# Side-chain chemistry at a nanobody interface with a PadR family regulator

An exposed loop beside a helix poses a mixed chemical problem. A binder must cover nonpolar side chains while supplying hydrogen-bond partners for the backbone groups it screens from water. Here such a site belongs to a DNA-binding transcriptional regulator of the PadR family, from Bacillota, and the binder is a 119-residue nanobody.

Target sequence: MPKVQESPLTETAFLILLAMYKPNHGYGVMQFVMEKTKGRVVFGPGTLYGAINNLAKKGWIKALPAESGERKKEYIITDLGRLQVEAEMKRLREVYRIGEEILKNKGVEIDEKI

Starting nanobody: EVQLLESGGGEVQPGGSLRLSCAASGFTVSSNIMSWYRQAPGKQREWVSVIFPEGPTFYAESVKGRFTISRDNAKNTLYLQMSSLRAEDTAVYYCAKTDSDAVINKHYWGQGTLVTVKP

Modelled complex:
């Protein structure tokens, strides 16, 4: 069976993997992340390129075949990459539940605006 | 010391235009990730547009085709040209410099300039 990484994913890795559930390229990933986080997370091009290359080396995303005349390299998440995302979702849910329980007992509302 | 000073806000009719300015000091605008954000009453601050040192610009879907981010390197100033303004564009607009470190982004904010689009 493919091995799931045991340590938490970085926020960068997690968000890039999510952006790659559909074929996507670097600028599309930047757009996705800025939209979804309302600008809290901004990837510089160098940081993004490095992260994409690392995820591809791990086999979590793969480059798609270029069509004739295409200028931008697209990637898509692999089955192994989806397993990493699913495992991270389970970990985040557990951590969220622990935090929610303690903060609720202190009267703190988690979903209130910053 | 990083300082950002927004100006150009005001009241405008729907469909109108405004140009926001952000005078920067303590750093060079052209060498940094520069952004506009906005915050409507009772809502979270949200990203509007970004310009990267290399030149690429990006826009939130809600403003694409209506807003244009630009900079004047000689004046060390960032701009947001807003057109076809709508009621939902009413907000305090903030200029921001982002330090995009590998782990945590750090944003430096101006004080904001109010844009009101009358119903």
């Amino acid at each position: 069976m493919p091995k799931v990484q045991e340590s938490p994913l970085t926020e960068t890795a997690f968000l890039i993997l999510l952006a790659m559930y559909k074929p996507n390229h670097g600028y599309g990933v930047m757009q996705f992340v800025m939209e979804k986080t309302k600008g809290r997370v901004v990837f510089g091009p160098g940081t993004l390129y490095g992260a994409i290359n690392n995820l591809a080396k791990k086999g979590w995303i793969k480059a798609l075949p270029a069509e004739s005349g295409e200028r931008k390299k697209e990637y898509i998440i692999t089955d192994l990459g989806r397993l990493q995302v699913e495992a991270e979702m389970k970990r985040l849910r557990e951590v969220y539940r622990i935090g929610e329980e303690i903060l609720k007992n202190k009267g703190v509302e988690i979903d209130e605006k910053i | 010391e990083v300082q950002l000073l927004e100006s150009g806000g005001g009241e405008v009719q729907p469909g109108g235009s405004l140009r926001l300015s952000c005078a920067a000091s303590g750093f060079t605008v052209s060498s940094n990730i520069m952004s506009w954000y906005r915050q409507a009453p009772g809502k979270q601050r949200e990203w509007v547009s970004v310009i990267f040192p290399e030149g690429p610009t990006f826009y939130a879907e809600s403003v694409k085709g209506r807003f244009t981010i630009s900079r004047d390197n000689a004046k060390n100033t960032l701009y947001l040209q807003m057109s076809s303004l709508r009621a939902e564009d009413t907000a305090v607009y903030y200029c921001a410099k982002t330090d995009s470190d590998a782990v945590i982004n750090k944003h430096y904010w101006g004080q904001g300039t109010l844009v009101t689009v009358k119903p």

All structures and outcomes here are computed predictions, and no binding has been measured. Residues are numbered sequentially along each chain, without an antibody numbering scheme.

In the starting model, the binder's CDR2 and framework meet a target helix bearing Tyr27, Met30, Gln31, Met34 and Glu35. The following target loop, Lys38 to Gly44, lies against the framework and the CDRs. Each variant is compared with its parent sequence, the best design up to that point.

## Contacts around target Val42 and Gly44

Predicted binding to the target, given the binder change Ile33Leu, drops sharply. Ile33, in CDR1, rests against target Val42, whereas the leucine variant cannot be placed reliably on the target. The two side chains are alike in size and hydrophobicity, so the likely difference is shape: isoleucine branches next to the backbone and leucine one carbon farther out. Ile33 is retained.

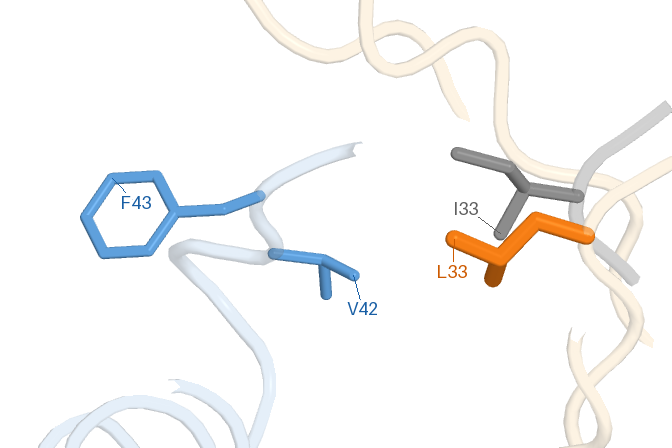
Ile33Leu beside target Val42 and Phe43, with the old side chain in gray, the new one in orange and target residues in blue. The close-ups each come from a single predicted structure, whose polar contacts are dashed; the description keeps to bonds found in a majority of the models.

With Phe52Arg in CDR2, the binder is expected to bind about as tightly as before. The phenylalanine ring touches target Met30, Val42 and Pro45. Arginine keeps only the Met30 contact but adds a hydrogen bond to the backbone of target Phe43. The polar gain may offset the lost packing, and the parent sequence stays as it is.

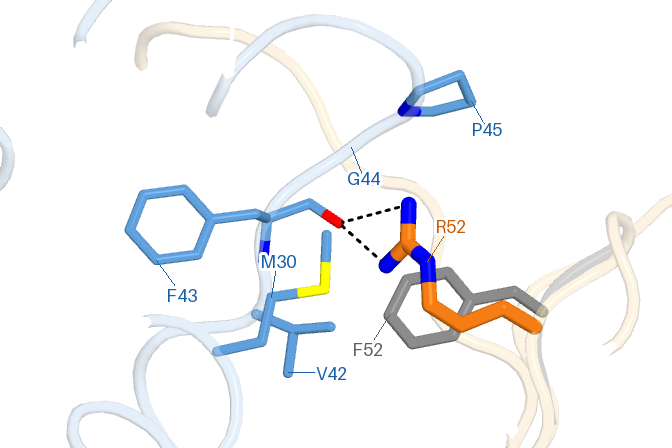
Phe52Arg with target Met30, Val42, Phe43 and Pro45.

Our calculations indicate that Ser100Met in CDR3 strongly disfavors complex formation. The serine hydroxyl hydrogen-bonds to the backbone of target Gly44, and with methionine no dependable binding arrangement emerges. A longer, nonpolar side chain probably forfeits that bond and may also crowd the loop, so serine stays.

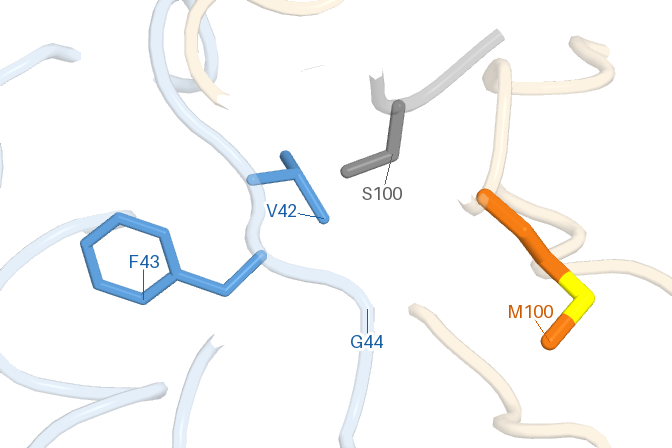
Ser100Met next to target Val42, Phe43 and Gly44.

When Asn105Asp is introduced in CDR3, the modelled complex is much weaker. Asn105 lies against target Val42 and hydrogen-bonds to its backbone, while the aspartate variant has no well-defined position on the target. Aspartate has nearly the same shape but replaces the amide donor with a charged acceptor, which would be a poor partner for a backbone carbonyl. The change is discarded.

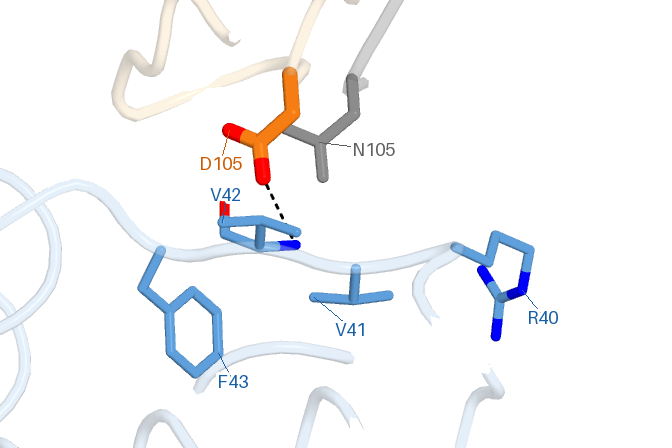
Asn105Asp alongside the target loop from Arg40 to Phe43.

The interaction made by the Thr98Val variant is predicted to keep roughly the strength of the parent sequence. Thr98, in CDR3, only grazes target Val42. Valine, with a methyl in place of the hydroxyl, packs against it, and binder Asn105 gains contact with target Val41. This added packing is apparently too modest to matter, and the change is not carried forward.

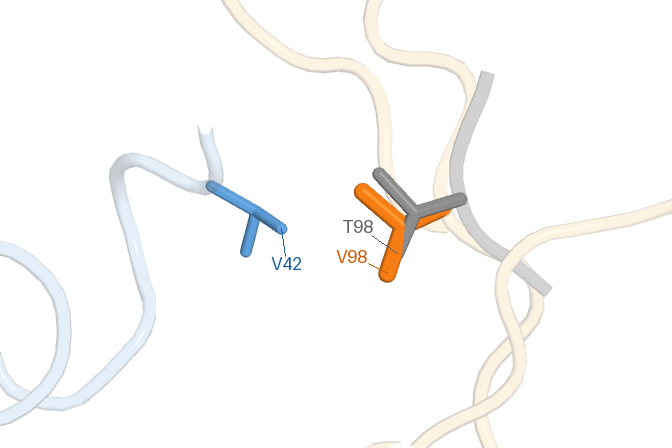
Thr98Val and target Val42.

On the computed evidence, Asn105Pro is a loss for binding. No trustworthy model of the complex is obtained, so the fate of the contacts with target Val42 cannot be followed. Proline has no hydrogen-bond donor and restricts the backbone, either of which could unsettle this part of CDR3. The parent sequence is unchanged.

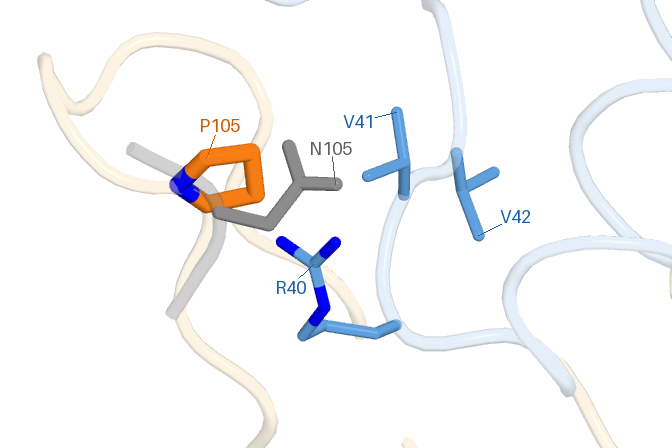
Asn105Pro near target Arg40, Val41 and Val42.

Given Ile33Met, predicted binding falls steeply. The parent isoleucine contacts target Val42, but the methionine variant, like the leucine one, finds no convincing fit. Both results suggest that hydrophobicity alone is insufficient and that a rigid, β-branched side chain helps, whether through direct contact or by supporting the binder's own loops. Isoleucine again stays.

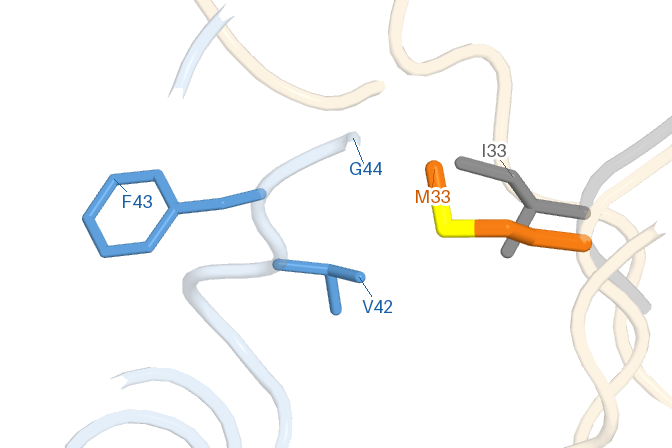
Ile33Met with target Val42, Phe43 and Gly44.

With Thr98Ile, the binder is expected to bind more tightly. Isoleucine packs against target Val42, which threonine scarcely reaches. Elsewhere, binder His107 gains a hydrogen bond to the backbone of target Gly39 and settles against target Arg40. Since valine also contacts Val42 without a clear benefit, the extra carbon of isoleucine may fill the space more completely and seat CDR3 better. This variant becomes the parent sequence.

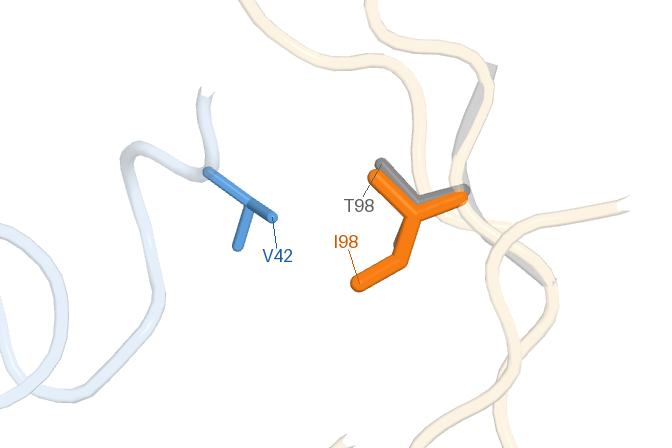
Thr98Ile beside target Val42.

## CDR2 and CDR3 across the helix and loop

Our calculations indicate that Phe52Val disfavors complex formation. The smaller side chain still touches target Pro45 but no longer reaches Met30 or Val42. Contacts also lapse between binder Glu46 and target Lys38, and between binder His107 and target Arg40. Valine seems too short to span the helix and loop, and unlike arginine it offers no hydrogen bond in return. It is not kept.

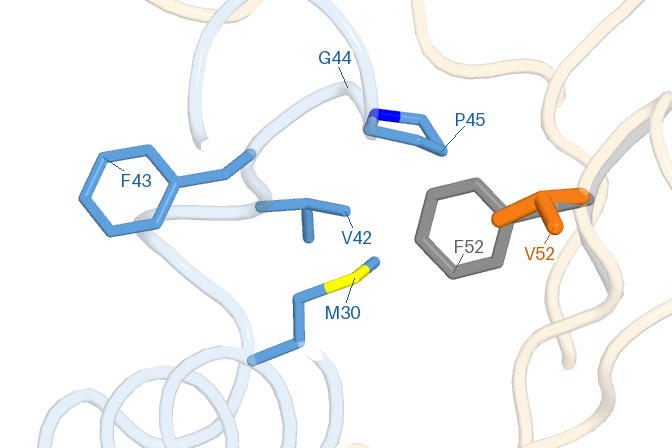
Phe52Val among target Met30, Val42 and Pro45.

When Asn105Leu is introduced, the predicted complex is far weaker. In the current parent sequence, asparagine touches target Val41 and Val42 and bonds to the Val42 backbone, while the placement of the leucine variant is uncertain. Leucine shares with aspartate and proline the lack of a side-chain donor, which points to that hydrogen bond as the important feature. The change is set aside.

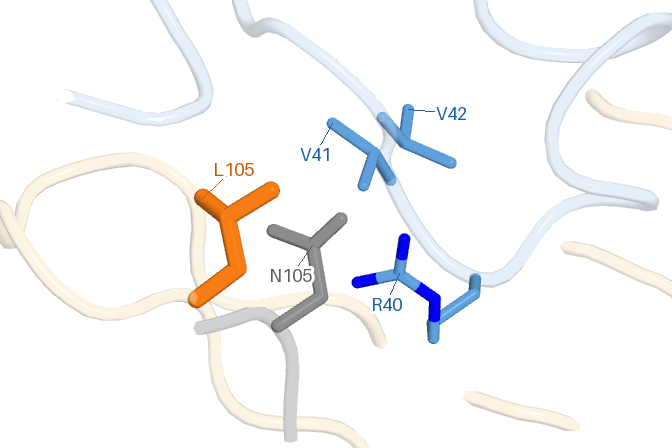
Asn105Leu with target Arg40, Val41 and Val42.

The modelled interaction of the Phe52Tyr variant gains strength over the parent sequence. Tyrosine remains against target Pro45 and hydrogen-bonds to the backbone of target Phe43, although the Met30 and Val42 contacts are lost. Binder Ser100 also recovers its bond to the target Gly44 backbone, seen in the starting model. Arginine makes the Phe43 bond without touching Pro45, and valine does the reverse, so the benefit plausibly comes from combining them. Phe52Tyr+Thr98Ile is now the parent sequence.

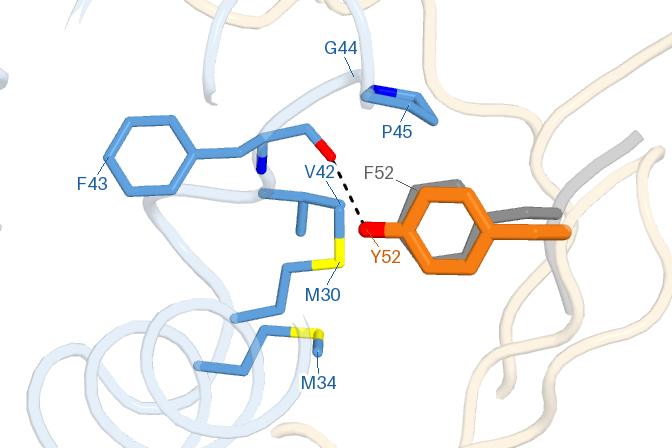
Phe52Tyr with target Met30, Met34 and the stretch from Val42 to Pro45.

Judged by the predictions, Phe58Asn in CDR2 is a major loss for binding. Phe58 covers Tyr27, Met30 and Met34 on the target helix, whereas asparagine touches and hydrogen-bonds to target Gln31 instead. Binder Tyr52 loses its hold on target Phe43 and Pro45, and the backbone of binder Tyr59 loses its bond to Gln31, although binder Ile33 regains contact with target Val42. A new polar contact appears unable to replace an aromatic ring on this hydrophobic patch. Phe58 is retained.

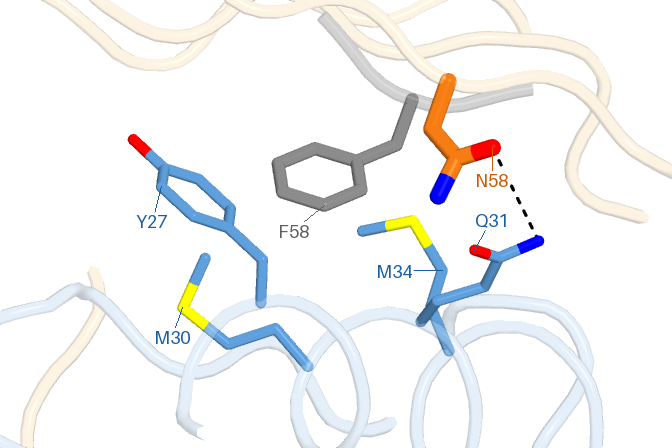
Phe58Asn facing target Tyr27, Met30, Gln31 and Met34.

Predicted binding, given Asn105Thr, rises. Threonine preserves both the packing against target Val42 and the hydrogen bond to its backbone, and it trades contact with target Val41 for Arg40. Binder Ser100 gains a bond to the Val42 backbone, and the backbone of binder Ala102 gains one to target Thr12. Unlike the other replacements at this position, threonine still has a side-chain donor, and its compact shape may let CDR3 lie closer to the target. The change joins the parent sequence.

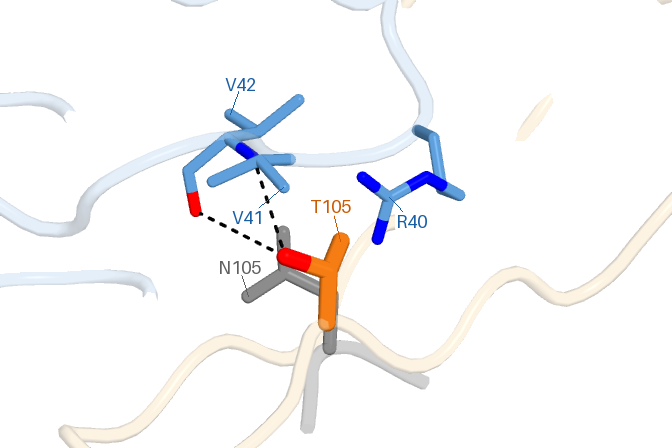
Asn105Thr beside target Arg40, Val41 and Val42.

## Contacts near target Tyr27, Val42 and Thr12

With Pro56Gly in CDR2, the binder is expected to bind about as tightly as its parent sequence. Proline leans on target Tyr27, while glycine makes no persistent contact. The proline contact therefore seems to contribute little, perhaps because binder Phe58 also covers Tyr27. Pro56 stays in place.

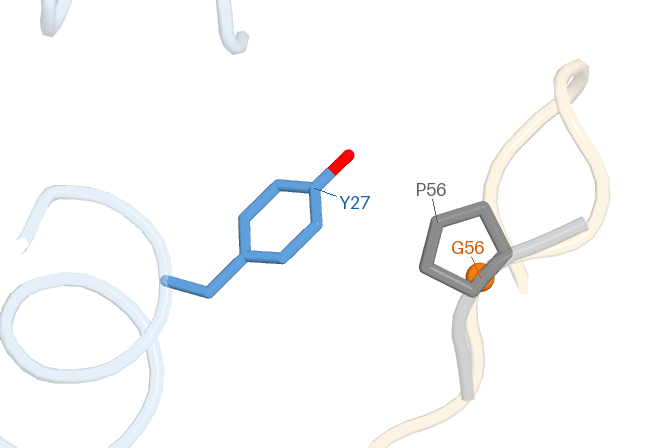
Pro56Gly and target Tyr27.

Our calculations indicate that Ile98Trp strongly disfavors complex formation. Tryptophan still contacts target Val42, and binder Tyr52 gains contact with target Met30. However, binder Ser100 loses its bond to the Val42 backbone, and framework residues Glu46 and Glu61 lose their packing against target Lys38 and Glu35, respectively. The bulky indole probably overfills a space suited to isoleucine and shifts the binder. Ile98 is kept.

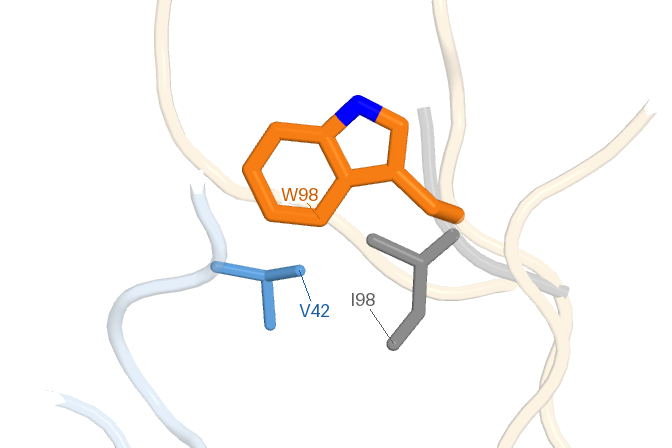
Ile98Trp next to target Val42.

When Ala102Thr is introduced in CDR3, the predicted strength of the complex is essentially no different. The backbone of Ala102 hydrogen-bonds to target Thr12, whereas threonine lacks that bond and merely brushes target Thr47. The Thr12 bond thus appears dispensable. The change is not adopted.

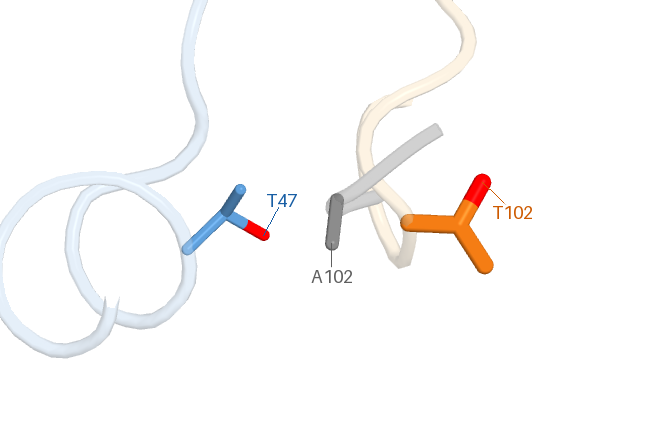
Ala102Thr near target Thr47.

## The interface as a whole

The best design in the series is Phe52Tyr+Thr98Ile+Asn105Thr. It is predicted to bind far better than the starting nanobody, and its interface is modelled with confidence.

Final nanobody: EVQLLESGGGEVQPGGSLRLSCAASGFTVSSNIMSWYRQAPGKQREWVSVIYPEGPTFYAESVKGRFTISRDNAKNTLYLQMSSLRAEDTAVYYCAKIDSDAVITKHYWGQGTLVTVKP

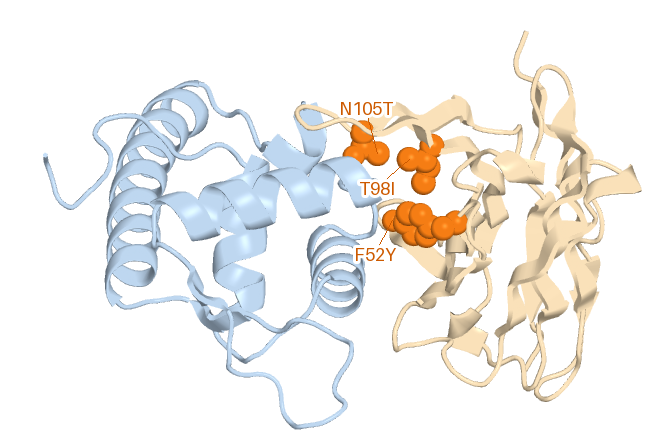
The whole final complex, with the target in pale blue, the binder in pale orange and the side chains that differ from the start as orange spheres.

Along the target loop, the predictions favor a binder that combines closely fitted packing with hydrogen bonds to the exposed backbone. Binder position 52 does best with tyrosine, which reaches both target Pro45 and the Phe43 backbone. Positions 100 and 105 favor small donors, serine and threonine, directed at the backbone of target Val42 and, for serine, Gly44. Isoleucine is preferred at position 98, against Val42, and at position 33, although the latter makes no steady target contact in the final model.

On the target helix, the predictions favor the aromatic ring of binder Phe58 over Tyr27, Met30 and Met34. Framework residues Tyr37, Trp47 and Glu61 contact the end of that helix and the start of the loop, but their importance is untested. Positions 56 and 102 tolerate the changes examined. The models argue against removing the donors at 100 and 105, altering the branching at 33, shrinking the side chain at 52, placing a small polar residue at 58, or putting one as bulky as tryptophan at 98.